# Substitutions in a minibinder against N-acetyl-S-hydroxy-L-cysteine reductase

The target was N-acetyl-S-hydroxy-L-cysteine reductase from Bacillales.

Target sequence: MSDVVNIVVWSKKGCSYCEEVKNYLNEKGFPFQNIDVSEKEKLRDILQVKYGVRHVPVVEIGRGNQYQGITEIGIEHLDLALANHAQIKEAKR

Starting binder: SLKLFMRIIMELAVENKDNFLKNANVLRSDSISFARQQVGEHSLPFKVFVRRYDRFLKVFLKNSNKSKKKLRKKVQKELKKFEVEFSKALAAQ

Computed backbone of the complex, before any changes:
């Protein structure tokens, strides 16, 4: 099982909640990769196949063989998922 | 529905070459993590998925400077190979 936590944020331009999510991750010291779906419906098709949603933000958190997508609105959902993963390898502030 | 997922990925590459290239590394790791979750890391279908994904990338990169029509033709051949091999791997379990 890998100790590295990988975070991907699916986001769009002009999305204030997307920016809130990114700011939260930056403040907590979690590096992440961004996928911008602003102009590309095919990228949203990926989210639809994986999670049944076409909205953003969607935050994916992966550790070893486990990979989850947080599709719910609200930082509390992200916070719980990060707390779970952070106990294996904490990101430095 | 890994077959549908792979079709969507390959269609993205053809229809939006530059966006696919920009996101190629993160899309690969995300796709492999999804496949691992769906069919198991040690399964034959997973091995087929990873092998065919990487072959698709090689073919895509080799042909990325060609016309969209020619690129689609090459990528469609790879999709067909994946669908056949993946179905066989599922049946062999």
């Amino acid at each position: 099982m890998s100790d590295v936590v990988n975070i991907v944020v699916w986001s769009k331009k002009g999305c204030s909640y997307c920016e809130e999510v990114k700011n939260y991750l930056n403040e907590k010291g979690f590096p992440f990769q961004n996928i911008d779906v602003s102009e590309k419906e095919k990228l949203r098709d990926i989210l639809q196949v994986k999670y049944g949603v076409r909205h953003v933000p969607v935050v994916e958190i992966g550790r070893g063989n486990q990979y989850q997508g947080i599709t719910e609105i609200g930082i509390e959902h992200l916070d719980l998922a990060l707390a779970n993963h952070a106990q294996i390898k904490e990101a430095k502030r | 529905s890994l077959k549908l997922f792979m079709r969507i990925i390959m269609e993205l590459a053809v229809e939006n070459k530059d966006n696919f290239l920009k996101n190629a590394n993160v899309l690969r790791s995300d796709s492999i993590s999804f496949a691992r979750q769906q069919v198991g890391e040690h399964s034959l279908p997973f091995k087929v998925f990873v092998r065919r994904y990487d072959r698709f990338l090689k073919v895509f990169l080799k042909n990325s400077n060609k016309s969209k029509k020619k690129l689609r033709k090459k990528v469609q051949k790879e999709l067909k190979k994946f669908e056949v091999e993946f179905s066989k791997a599922l049946a062999a379990q």

All structures and outcomes here were computed, so each verdict reflects a prediction rather than an experiment.

## Leucine 4 to isoleucine and phenylalanine 34 to arginine

The first candidate changed the binder's Leu4, which rested on target Val49, and Phe34, which lay against target Lys50. With isoleucine and arginine in their places, it was predicted to bind far worse than the start, which remained the current lead. No reliable binding pose emerged. Arginine may have repelled Lys50, but the two substitutions were not separated.

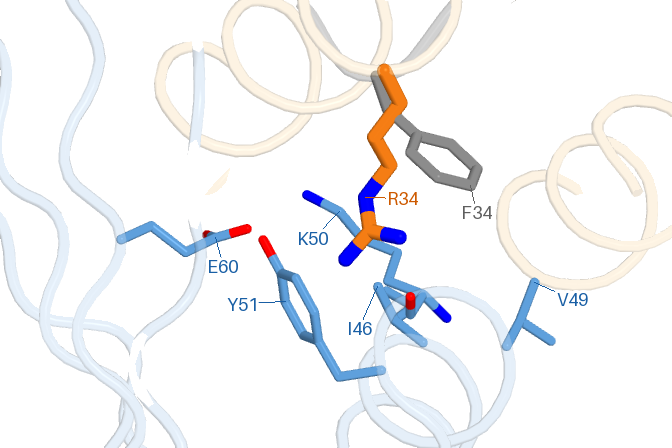
Phenylalanine 34 to arginine, overlaid on the earlier pose, with the old side chain gray, the new one orange and target residues, including Lys50 and Glu60, blue. Each close-up shows one of several predicted models, with close polar atoms joined by dashes; the description keeps to bonds found in a majority of the models.

## Glutamine 37 to valine

Binder Gln37, in helix 2, leaned on target Tyr67 and hydrogen-bonded to its backbone. The predicted outcome for valine was a wash, so the current lead stayed. Valine only grazed target Asn65 and Tyr67, and binder Arg36 lost contact with Asn65, suggesting that these interactions were dispensable.

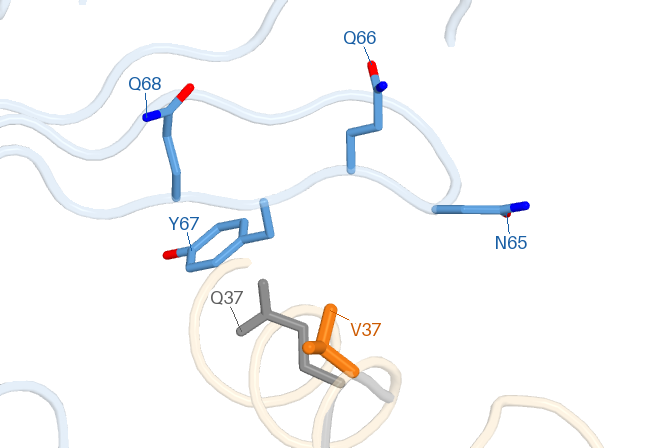
Glutamine 37 to valine, beside target Asn65, Gln66 and Tyr67.

## Phenylalanine 34 to serine

Serine replaced the helix 2 ring that lay against target Lys50. This was computed to be strongly detrimental to binding and was dropped. The binder had no dependable placement, possibly because a small polar residue could not cover the hydrocarbon stretch of the lysine side chain.

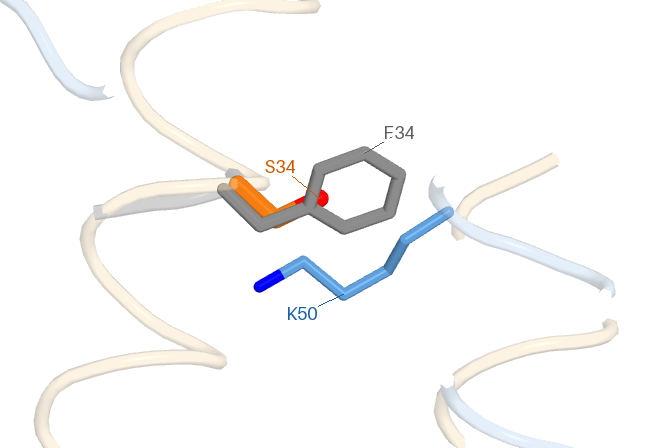
Phenylalanine 34 to serine, overlaid on the earlier pose beside target Lys50.

## Glutamate 11 to isoleucine and leucine 12 to phenylalanine

In binder helix 1, Glu11 formed a salt bridge with target Lys42, while Leu12 touched target Lys42 and Leu43. Given both substitutions, the binder was expected to bind worse, and neither was kept. Its pose was uncertain. The lost charge pair, the bulkier ring or both could have been responsible.

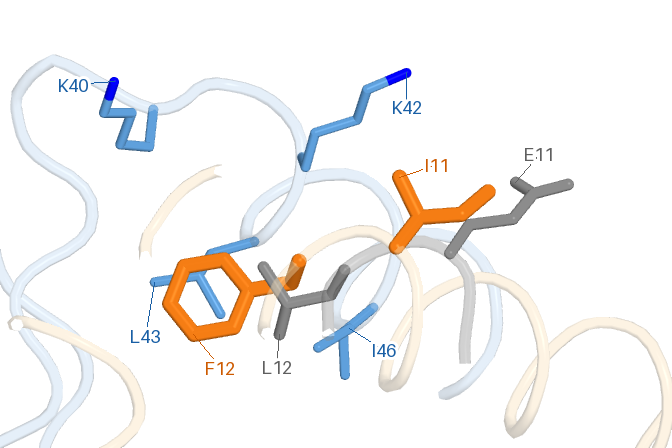
Glutamate 11 to isoleucine and leucine 12 to phenylalanine, near target Lys42 and Leu43.

## Leucine 27 to isoleucine

Binder Leu27, in helix 2, only brushed target Trp10, Ile35 and Ile46. Against the current lead, isoleucine gave a large predicted loss and was discarded. No convincing complex formed. Isoleucine has leucine's size but branches closer to the backbone, so shape probably mattered more than the light contacts suggested.

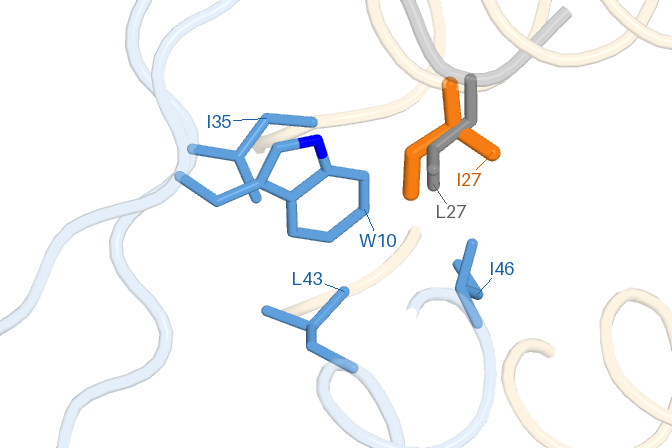
Leucine 27 to isoleucine, near target Trp10, Ile35 and Ile46.

## Leucine 27 to valine

Valine next replaced the same binder leucine at the edge of target Trp10, Ile35 and Ile46. It was modelled as highly detrimental, leaving the current lead unchanged. The pose was again unresolved. Valine's shorter reach and weaker preference for helices were both plausible causes.

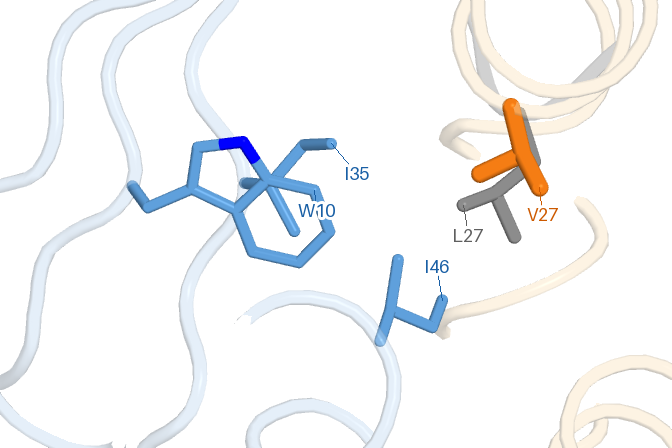
Leucine 27 to valine, with target Trp10, Ile35 and Ile46.

## Phenylalanine 34 to glutamate

This substitution put a negative charge where binder Phe34 met target Lys50. The candidate was predicted to bind far worse and was set aside. Despite the possible salt bridge, no trustworthy pose appeared. Together with the serine and arginine candidates, this suggested that the position needed a nonpolar surface.

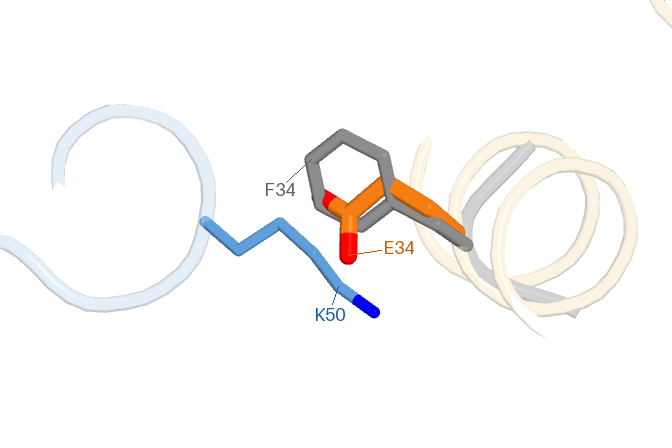
Phenylalanine 34 to glutamate, superimposed on the earlier pose beside target Lys50.

## Asparagine 19 to glutamate and serine 29 to proline

In binder helix 2, Asn19 touched target Lys40, while Ser29 had no consistent partner on the target. The computed outcome for the pair was a large gain, and this candidate became the current lead.

Glu19 reached target Leu43 as well as Lys40, while Pro29 made no lasting contact. A longer, negative side chain may have suited this lysine-bearing patch, and proline may have altered the helix's shape. Neither was tested alone, so the credit could not be assigned.

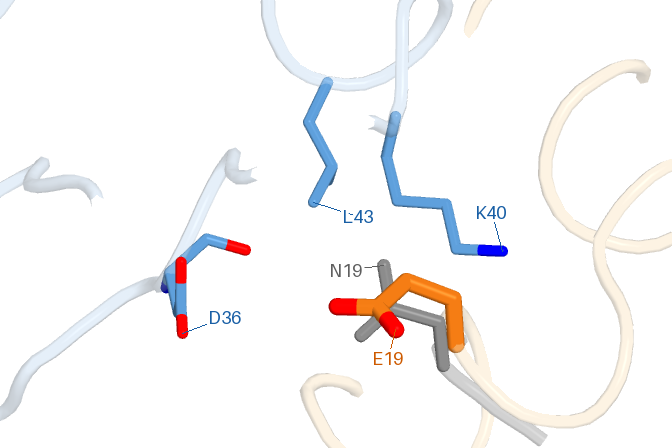
Asparagine 19 to glutamate, near target Asp36, Lys40 and Leu43.

## Asparagine 16 to histidine

Asn16, in a binder loop, skimmed target Lys40 and Lys42. For predicted binding, histidine was neutral, and it was not retained. It settled against Lys40, and binder helix 2 gained contacts with target Gln33 and Asn65. Binder Ile8 and Glu19 lost some packing, however, which perhaps cancelled those gains.

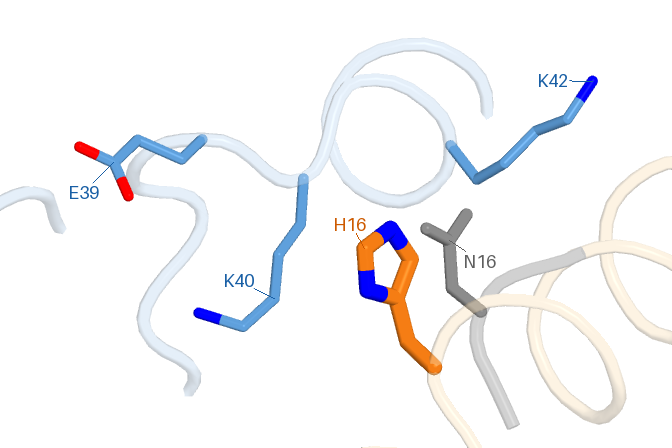
Asparagine 16 to histidine, beside target Glu39, Lys40 and Lys42.

## Isoleucine 8 to tyrosine

Binder Ile8, in helix 1, sat against Asp45, Ile46 and Val49 on a target helix. With tyrosine there, the binder was expected to bind about as well, and the current lead stood. The ring kept Asp45 and Val49 but lost Ile46, suggesting some freedom of size at this position.

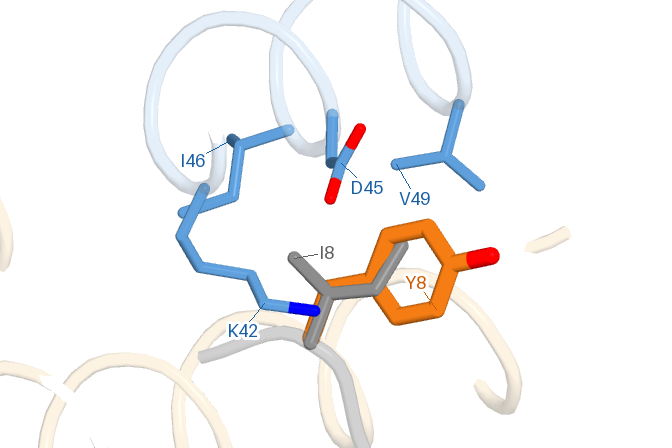
Isoleucine 8 to tyrosine, alongside target Asp45, Ile46 and Val49.

## Glutamate 19 to tyrosine and aspartate 30 to glutamine

Binder Glu19 contacted target Lys40 and Leu43. Binder Asp30 made a salt bridge to target Lys50 and a hydrogen bond to target Tyr67, but sat near the target's similarly charged Glu60. Replacing both produced a large computed loss, so neither change was kept. With no credible pose, it was unclear whether the bulky tyrosine or the removal of either charge was responsible.

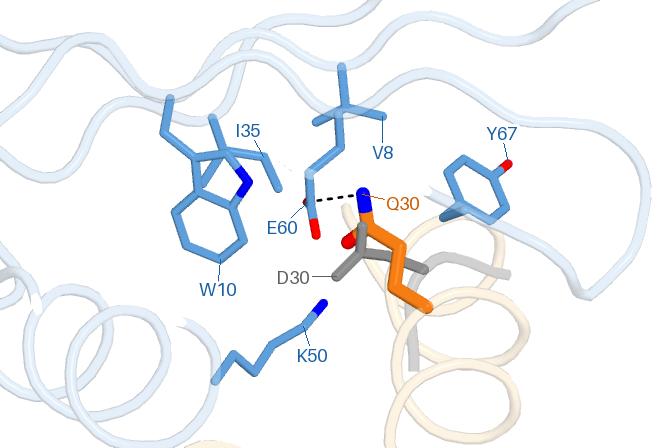
Aspartate 30 to glutamine, near target Lys50, Glu60 and Tyr67.

## Arginine 55 to lysine

Binder Arg55, in helix 3, had no persistent contact with the target. Lysine was predicted to be neutral for binding and was not carried forward. It also stayed off the interface and preserved the positive charge, which probably explained the indifference.

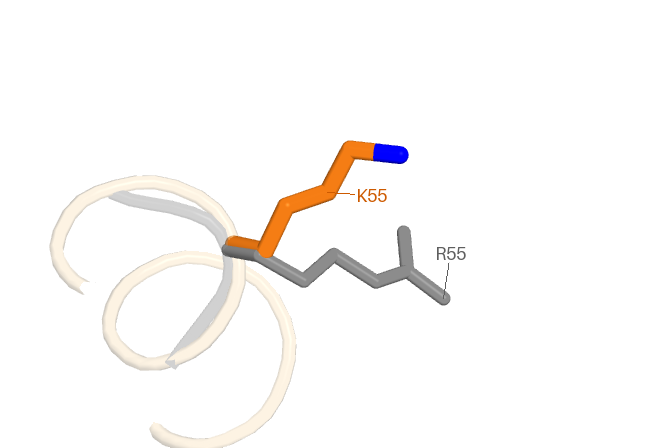
Arginine 55 to lysine, with no target residue close enough to show.

## Isoleucine 9 to phenylalanine

Binder Ile9, in helix 1, pressed against target Ile46. Given phenylalanine, the binder was predicted to bind worse, so isoleucine stayed. The ring still touched Ile46, as binder Leu12 now did too, but binder Ile8 lost that contact and binder Glu11 lost its salt bridge to target Lys42. The extra bulk may have shifted the helix.

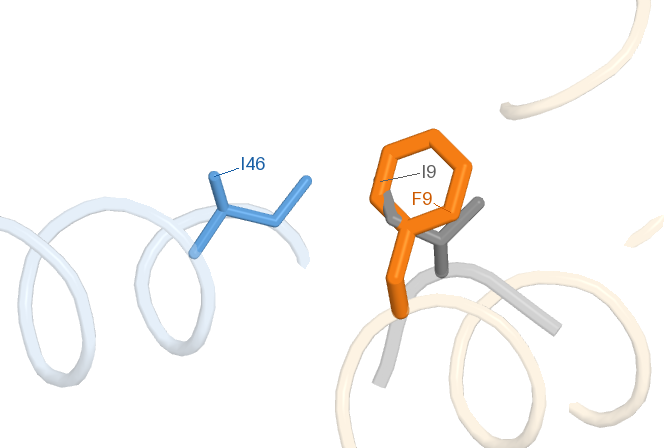
Isoleucine 9 to phenylalanine, next to target Ile46.

## Leucine 4 to valine and leucine 27 to alanine

This candidate shortened binder Leu4, which rested on target Val49, and binder Leu27, which lightly touched target Trp10, Ile35 and Ile46. The modelled outcome was a large loss, and the current lead held.

Val4 scarcely reached Val49, and Ala27 had no stable target contact. Packing on target Ile35, Lys40 and Val49 also thinned elsewhere, despite new contacts with target Asn65. The earlier single substitutions made position 27 a likely contributor, though position 4 could have mattered too.

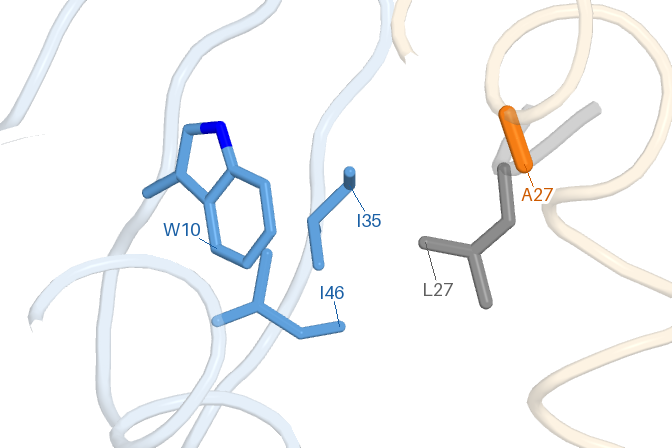
Leucine 27 to alanine, near target Trp10, Ile35 and Ile46.

## Leucine 12 to alanine

Alanine replaced binder Leu12, which lay on target Lys42 and Leu43. The substitution was computed to be beneficial for binding and joined Glu19 and Pro29 in the current lead.

Ala12 kept both contacts. Binder Glu15 now touched target Lys42, while binder Asn16 met target Lys40 and hydrogen-bonded to the Lys42 backbone. Some helix 2 contacts disappeared, including the hydrogen bond from Asp30 to target Tyr67. A smaller side chain probably let the end of helix 1 and its loop sit closer, consistent with the poorer showing of the pair containing Phe12.

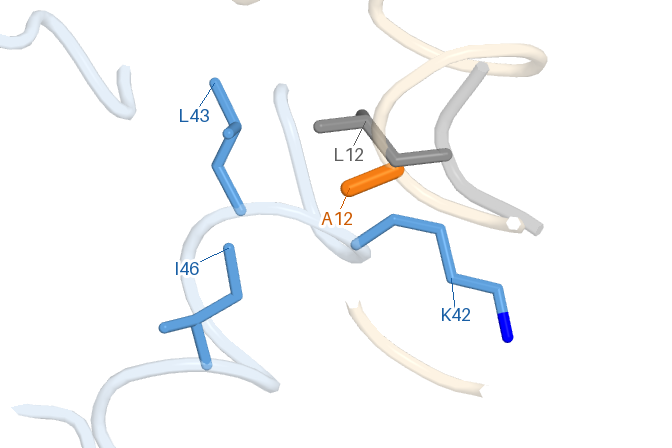
Leucine 12 to alanine, beside target Lys42, Leu43 and Ile46.

## Aspartate 30 to leucine

Binder Asp30, in helix 2, still paired with target Lys50 while sitting close to target Glu60. With leucine there, the binder was predicted to bind better, and it became the current lead.

Leu30 nestled against target Val8, Glu60 and Tyr67, while binder Ile32 and Ser33 gained contacts with target Asn65 and Gln66, respectively. Nonpolar packing and relief from charge repulsion apparently outweighed the lost salt bridge. Glutamine had also removed the charge, but it was polar and came with a second substitution.

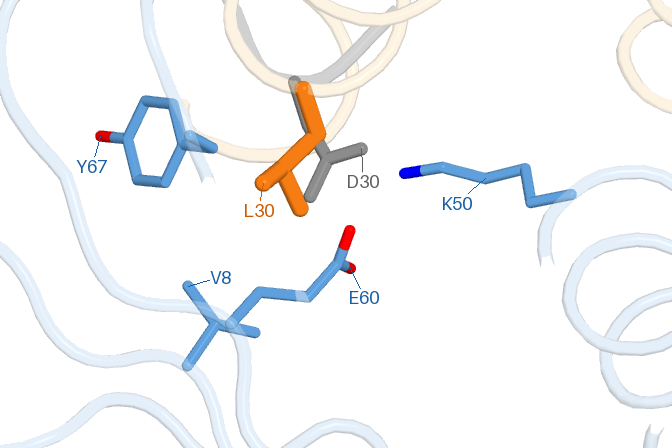
Aspartate 30 to leucine, among target Val8, Lys50, Glu60 and Tyr67.

## The best design and what the target favored

The last candidate ranked best overall and was predicted to bind far better than the start, with a confidently modelled interface. It carried leucine 12 to alanine, asparagine 19 to glutamate, serine 29 to proline and aspartate 30 to leucine.

Final binder: SLKLFMRIIMEAAVENKDEFLKNANVLRPLSISFARQQVGEHSLPFKVFVRRYDRFLKVFLKNSNKSKKKLRKKVQKELKKFEVEFSKALAAQ

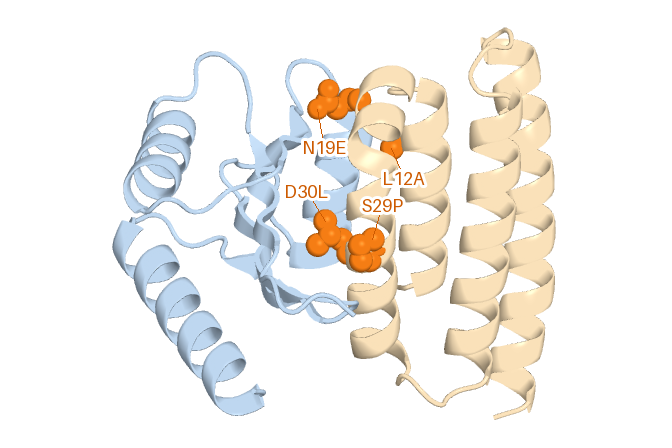
The final complex, with the target pale blue, the binder pale orange and side chains that differ from the start as orange spheres.

The predictions favored a nonpolar face on binder helix 2: Leu27 against target Trp10 and Ile35, Leu30 against target Val8 and Tyr67, and Phe34 along target Lys50. On binder helix 1, they preferred isoleucine at 9 against target Ile46 and a small residue at 12 beside target Lys42 and Leu43. Binder Glu19 and Pro29 were supported only as a pair, and Glu11 kept its salt bridge to target Lys42 but was never tested alone. Binder positions 8, 16, 37 and 55 each tolerated the one alternative tried.

The predictions argued against polar or charged residues at binder position 34, shorter or differently branched ones at 27, extra bulk at 9 or 12, and aspartate at 30 next to target Glu60.